# Minibinder variants against ribosomal protein bS16

A tyrosine on one strand of bacterial small ribosomal subunit protein bS16 offered a binder both an aromatic ring and a hydrogen-bonding group. The rest of the site combined leucines, prolines and threonines with positively charged lysines and arginines.

Target sequence: MMLAIRLMRMGAKKRPSYRIVVKEKLSKRDGACLENLGFYNPTRNPAELRLDGERAQYWLERGAQPTETVRRLIKVNQKTQAHEATDAAAADETITPASA

Starting binder, 77 residues: GEEARAALFMEFMYEFFEIADGSLRAGIRYYKRVKREYNLSPEQIDFMKFNIDVVREVRRSGPDPSAEGDDEEEEND

Co-folded model of the target and the binder:
């Protein structure tokens, strides 16, 4: 089974928003998704990202392939949520700078 | 001040999405013009580049059934 985690365009032409969804790679036409993991709304100020990191991890472990942009969003979300949970913060000096 | 700068950047984003909806290539040209003419922060530059990638990836996924941009005029009998 080939699963992907990708963005699905919603919103209006001038104000797109995107759902972050798990879908079968080959099932583009029926629009059915296995799960909605959240959304990304770049037209908010600041841009809004909501992503269920635990559900995303679940699907990644089942072989779901995130697109490049989704991979980036997952990393951003993990940094936000995992920062307070880890004691090894000093080891992460190589964390990327202010790209958000 | 800073609120005016943020509002201006959001206007760039709205315009980018409108242009890119018609043509991603045109949207990229718009981004390059904005980057050249305005003093964007590294974060703003990265944000615009990321959204170029988002538009590209969604377009490569094929038609979006929720967009309804297809001709639904079913040709009445």
């Amino acid at each position: 089974m080939m699963l992907a985690i990708r963005l699905m365009r919603m919103g209006a032409k001038k104000r797109p928003s995107y759902r972050i969804v798990v879908k079968e790679k080959l099932s583009k036409r029926d629009g059915a998704c296995l799960e909605n993991l959240g959304f990304y709304n770049p037209t908010r100020n600041p841009a809004e990202l909501r992503l269920d990191g635990e559900r995303a991890q679940y699907w990644l472990e089942r072989g779901a392939q995130p697109t490049e942009t989704v991979r980036r969003l997952i990393k951003v979300n993990q940094k936000t949520q995992a920062h307070e949970a880890t004691d090894a913060a000093a080891a992460d000096e190589t964390i990327t700078p202010a790209s958000a | 001040g800073e609120e005016a700068r943020a509002a201006l950047f959001m206007e760039f984003m709205y315009e980018f999405f409108e242009i890119a909806d018609g043509s991603l290539r045109a949207g990229i040209r718009y981004y390059k013009r904005v980057k050249r003419e305005y003093n964007l922060s590294p974060e703003q530059i990265d944000f615009m580049k990321f959204n170029i990638d988002v538009v590209r990836e969604v377009r490569r996924s094929g038609p979006d059934p929720s967009a309804e941009g297809d001709d639904e005029e079913e040709e009445n009998d």

That tyrosine, target Y40, met F50 and N51 on the binder's third helix, while the binder's first helix lay against the target loops around K14 and T43. All structures and binding effects described here were computed, not measured. Each mutant was made from, and compared with, the best design so far, called the baseline.

## 1. S61D

S61D left the ranking about where it was. In a binder loop, S61 had hydrogen-bonded to target R6, and aspartate lay against the same arginine and formed a salt bridge. Charge pairs near solvent often yield little, because both partners must give up water, which may explain the tie. The edit was not kept.

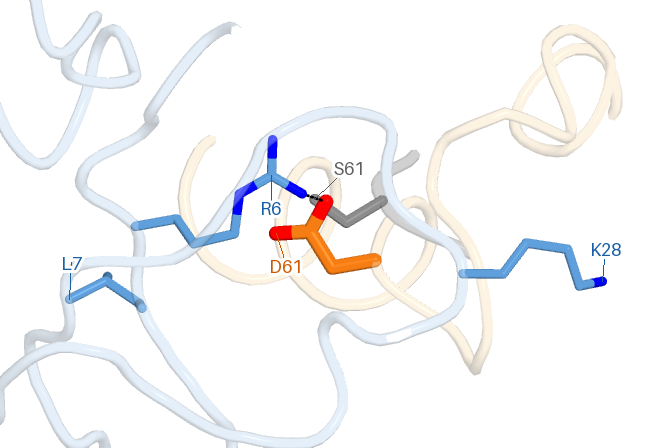
Binder edit S61D, with the old side chain in gray, the new one in orange, and target R6, L7 and K28 in blue. Only one of the repeated predictions is pictured each time, with dashes for its possible hydrogen bonds; only those that persist from model to model count as bonds in the text.

## 2. D21A and F50Y

With D21A and F50Y together, the mutant performed on a par with the baseline in silico. Alanine in the first helix gave up the salt bridge to target R9 but still touched K13. Tyrosine in the third helix retained the phenylalanine's contacts with target Y40, T69, R72 and L73 and added a hydrogen bond to the T69 backbone. The binder also shifted on the target. A loss and a gain may have cancelled, or neither may have mattered much. Neither edit was carried forward.

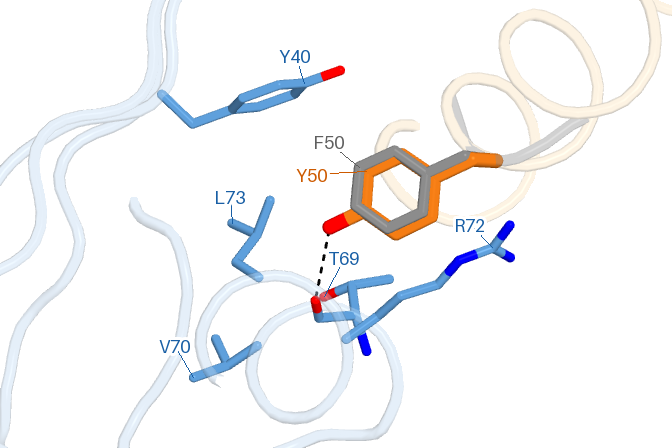
Binder edit F50Y among target Y40, T69, R72 and L73.

## 3. D64E

By the model, D64E was about as likely to bind as the baseline. The binder's loop aspartate had only grazed target M8, and the longer glutamate found no lasting partner. Keeping the same charge at the fringe of the interface apparently changed little, and the baseline stood.

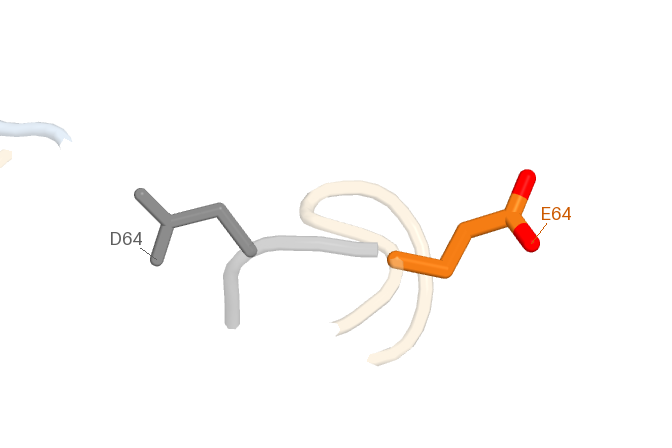
Binder edit D64E, with the old binder overlaid on the new pose and no target residue near enough to draw.

## 4. G1S

G1S outperformed the baseline in silico. Neither glycine nor serine at the binder's N-terminus made a stable contact with the target, so the interface offered no explanation for the gain. This mutant became the baseline.

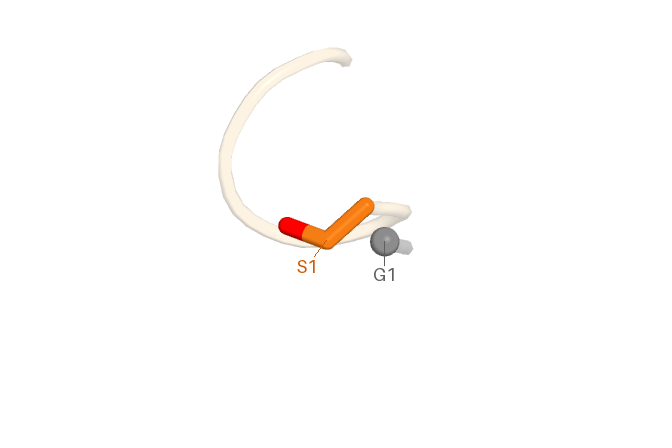
Binder edit G1S, with no target residue within drawing range.

## 5. F50Y

On its own, F50Y ranked level with the baseline. The ring again sat against target Y40, T69, R72 and L73, and the hydrogen bond to the T69 backbone reappeared. The site seemed to have room for a hydroxyl without rewarding it. This also suggested that D21A had cost little in the earlier pair. The binder kept F50.

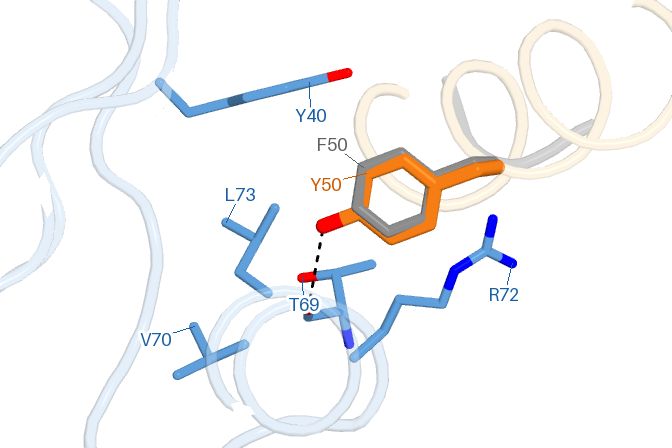
Binder edit F50Y beside target Y40, T69, V70, R72 and L73.

## 6. M10K and F50M

The modelled interaction got much weaker with M10K and F50M. In the first helix, binder M10 had rested on target T43 and N45, whereas lysine reached only N45. Methionine at binder position 50 held on to target Y40, R72 and L73 but lost T69, and binder N51 settled against Y40.

Adding positive charge near a basic target could have hurt, as could trading a rigid ring for a flexible chain. The pair did not separate these effects, and both edits were dropped.

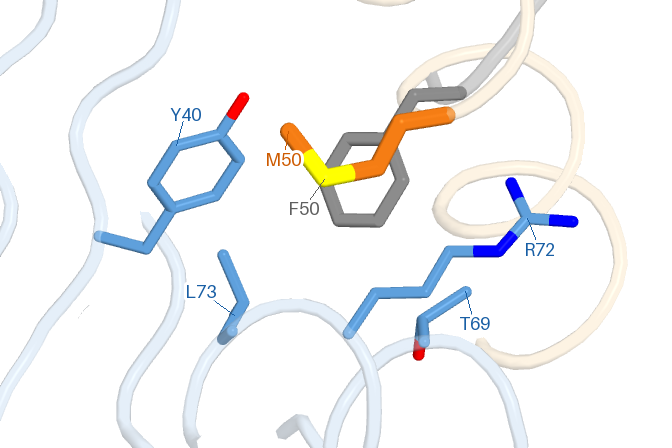
Binder edit F50M with target Y40, T69, R72 and L73.

## 7. F17Q and S61Y

The mutant carrying F17Q and S61Y was expected to be a weaker binder. F17, in the first helix, had covered target P16, P42 and T43. Glutamine lost P42, though it hydrogen-bonded to target Y18. Tyrosine at binder position 61 leaned on target R6 without the serine's hydrogen bond.

The pose moved as well. Binder E18 and D21 no longer lay against target K14 and K13, respectively, while binder N51 pressed on target Y40 and binder E57 bonded to the backbone of target L7. Losing a ring suited to proline surfaces may have loosened the first helix, but S61Y could have contributed too. The baseline was unchanged.

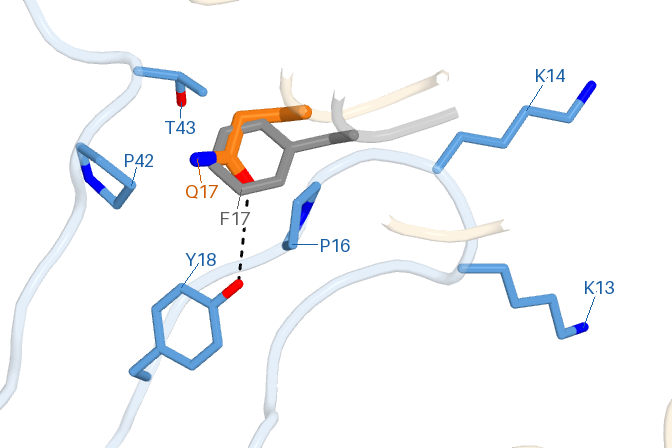
Binder edit F17Q near target P16, Y18, P42 and T43.

## 8. N76L

N76L made the design more likely to bind, by the model. This position lay near the end of the binder's acidic tail, where neither asparagine nor leucine engaged the target steadily. The contacts did not account for the improvement. N76L joined G1S in the baseline.

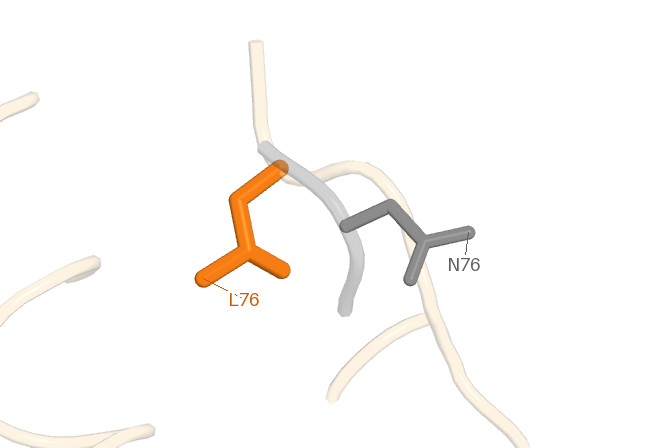
Binder edit N76L, with the old binder superposed on the new pose and no target residue close enough to show.

## 9. V58T and E75S

Together, V58T and E75S ranked better than the baseline. Threonine, branched like valine and similar in size, preserved the third helix's contacts with target L7 and Y18. Binder position 75, in the tail, had no regular partner before or after. Elsewhere, a salt bridge between binder D53 and target R72 disappeared. No new contact explained the gain, and neither edit could be credited alone. Both were carried forward.

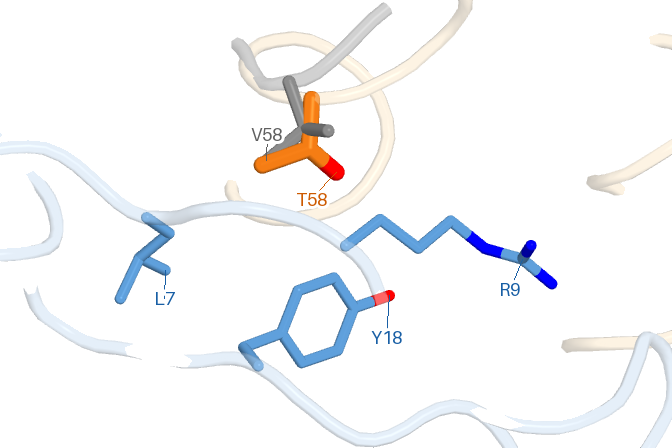
Binder edit V58T next to target L7, R9 and Y18.

## 10. F50L

F50L underperformed in silico. Leucine still touched target T69 and R72 but no longer reached Y40 or L73, and binder D46 lost its salt bridge to R72. Hydrophobicity alone seemed insufficient here: of the side chains tried, only phenylalanine and tyrosine spanned the whole patch between the target's strand and helix. F50 stayed.

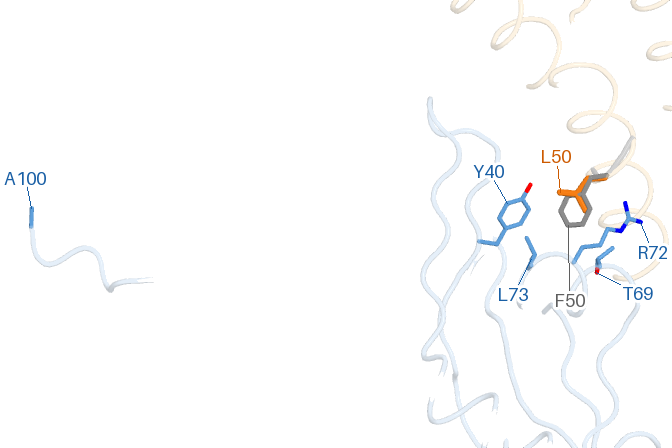
Binder edit F50L shown with target Y40, T69, R72 and L73.

## 11. E15D and E43D

The modelled interaction held steady with E15D and E43D. Both edits shortened an acidic side chain. In the first helix, D15 picked up a salt bridge to target K14, while position 43 in the third helix remained without a persistent contact. As with S61D, a new charge pair brought no evident benefit, perhaps because water competed for it. Neither edit was adopted.

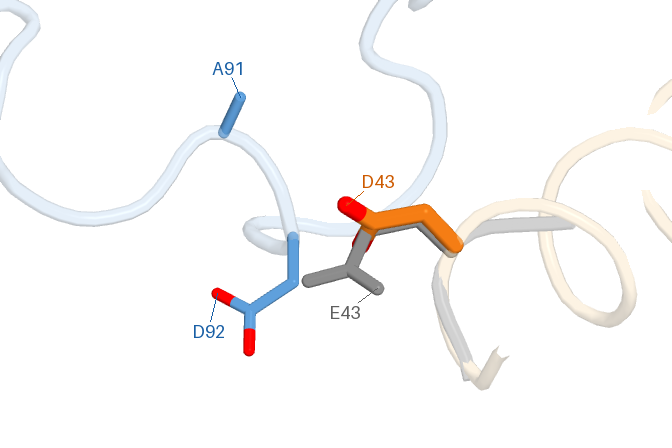
Binder edit E43D, with the old binder overlaid on the new pose, near target A91 and D92.

## 12. M10E

M10E was less likely to bind, by the model. Glutamate stayed against target N45 and added a hydrogen bond to it, but gave up methionine's contact with target T43, as lysine had. Since both charges lost that contact, the position probably suited a nonpolar chain able to lie against the threonine. The edit was set aside.

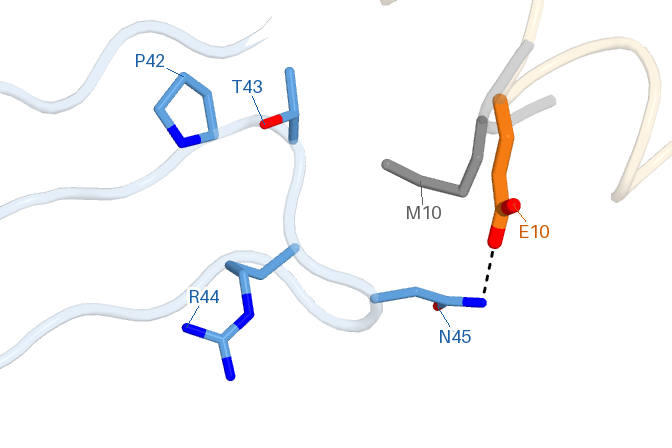
Binder edit M10E alongside target P42, T43, R44 and N45.

## 13. N51W

N51W ranked far worse than the baseline. The asparagine had both hydrogen-bonded to target Y40 and rested against it. Tryptophan did neither, lying instead on target P16, Y18 and P42, and binder D21 lost touch with target K13. The bulky ring probably cost a well-placed polar contact and intruded on the prolines already covered by binder F17. N51 was retained.

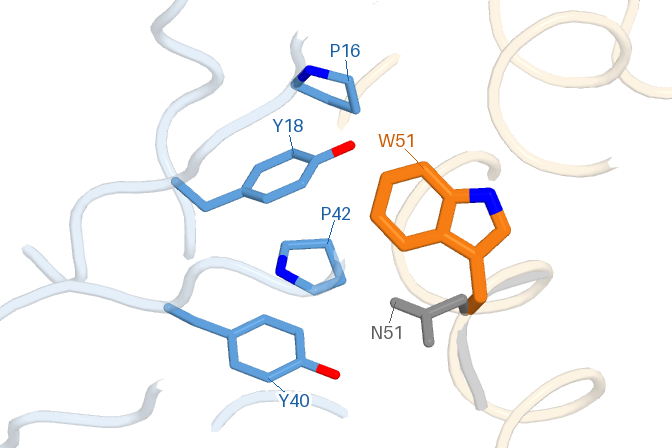
Binder edit N51W among target P16, Y18, Y40 and P42.

## 14. F47W

The F47W mutant was expected to be a much weaker binder. From the third helix, phenylalanine had fitted against target P42 and A47. Tryptophan left both and met target Y40 instead. The larger ring system likely could not sit in the same spot on the loop, so aromatic character alone was not enough. The baseline kept F47.

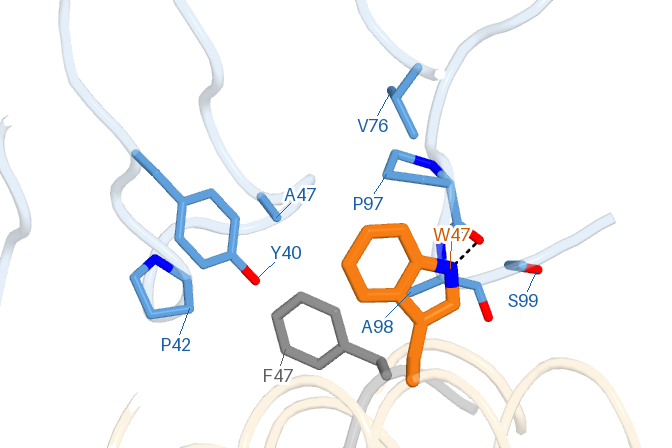
Binder edit F47W with target residues including Y40, P42 and A47.

## 15. E15W

With E15W, the modelled interaction got weaker. Neither side chain at this first-helix position held a contact with the target, but the neighboring binder residue Y14 came away from target T43. The effect may therefore have been indirect, through a local adjustment of the helix or the loss of negative charge near a basic surface. The edit was discarded.

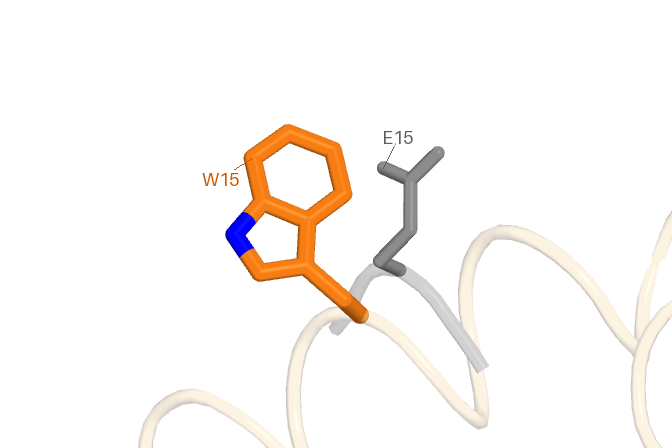
Binder edit E15W, with no target residue near enough to appear.

## 16. M10D and F17I

Combining M10D with F17I gave a mutant that underperformed by a wide margin in silico. Like glutamate, aspartate touched and hydrogen-bonded to target N45 while losing T43. Isoleucine kept the phenylalanine's partners, target P16, P42 and T43, although binder D21 slipped off target K13.

The result fitted the poor showing of other charges at binder position 10. A branched chain may also have covered the prolines less well than a flat ring, but each edit's share remained unknown. Neither was kept.

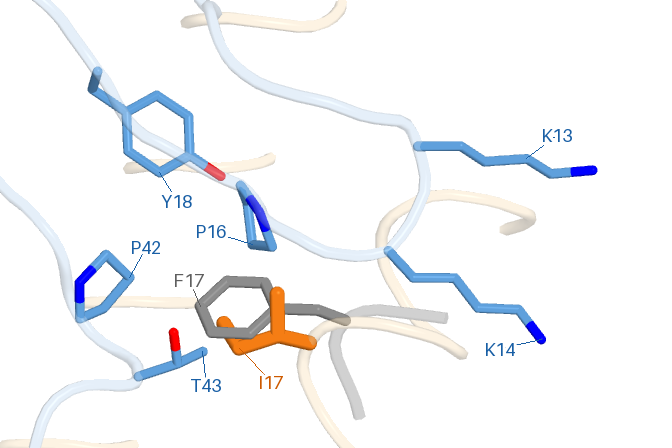
Binder edit F17I near target K13, P16, P42 and T43.

## 17. E57D

E57D made no clear difference to the ranking. In the third helix, glutamate had lain against target T67 and T69 and hydrogen-bonded to both. The shorter aspartate retained only the bond to T69, which suggested that the extra reach contributed little. The baseline stayed as it was.

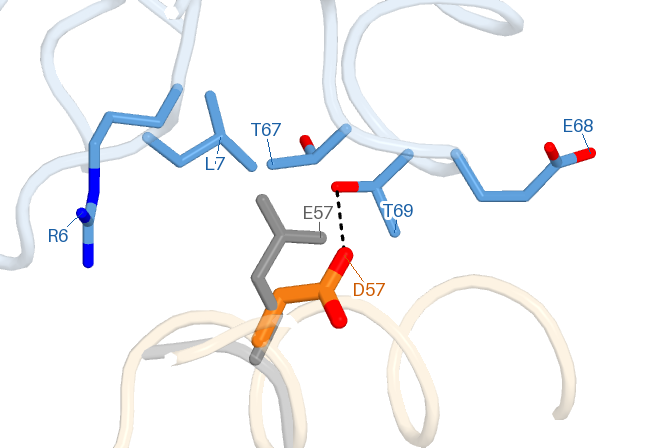
Binder edit E57D beside target T67, E68 and T69.

## 18. E18Y

E18Y was expected to bind about as well as the baseline. The binder's first-helix glutamate had leaned on target K14, and tyrosine extended across both K13 and K14. Contact between the ring and the lysine chains may simply have made up for the lost negative charge. The edit was not taken up.

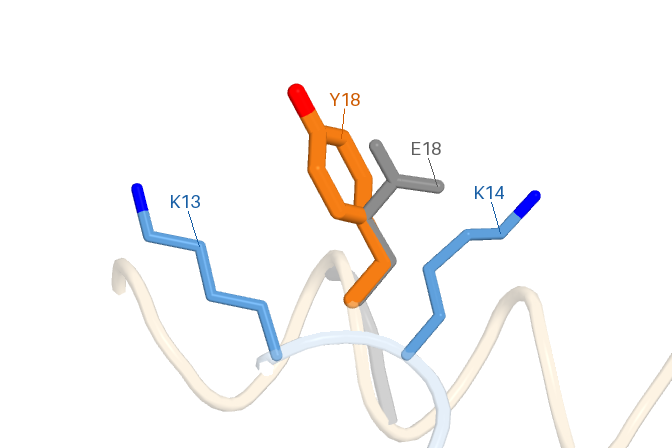
Binder edit E18Y with target K13 and K14.

## The final design and what the predictions favor

The best design carried G1S, V58T, E75S and N76L.

Final sequence: SEEARAALFMEFMYEFFEIADGSLRAGIRYYKRVKREYNLSPEQIDFMKFNIDVVRETRRSGPDPSAEGDDEEESLD

It ranked far better than the start, and its interface was predicted with confidence. Of its edited residues, only T58 touched the target steadily, and it had the same partners as the valine it replaced. The contacts therefore left the overall gain largely unexplained.

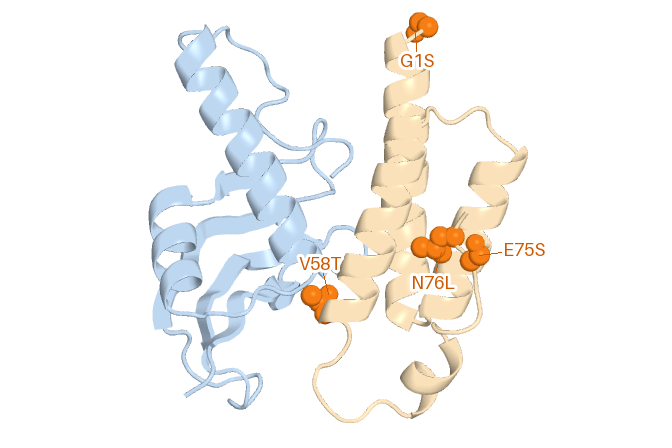
The final complex, with the target in pale blue, the binder in pale orange and the side chains changed from the start as orange spheres.

On the binder's third helix, the predictions favor phenylalanine at 47 against target P42 and A47, and phenylalanine or tyrosine at 50 across target Y40, T69, R72 and L73. They also favor a compact hydrogen-bonding residue, asparagine, at 51 facing target Y40. Small branched side chains at 54 and 58 covered target L7 and Y18, though 54 was never varied. On the first helix, the predictions favor uncharged methionine at 10 against target T43 and N45. Phenylalanine probably suits position 17 over the target's prolines, although it was only changed alongside other edits.

The polar contacts at binder positions 18, 21, 57 and 61 appeared more forgiving, and extra salt bridges brought no predicted advantage despite the target's many basic residues. By the model, the things to avoid are a charge at 10, a smaller aliphatic chain in place of the ring at 50, and tryptophan at 15 or, especially, at 47 or 51.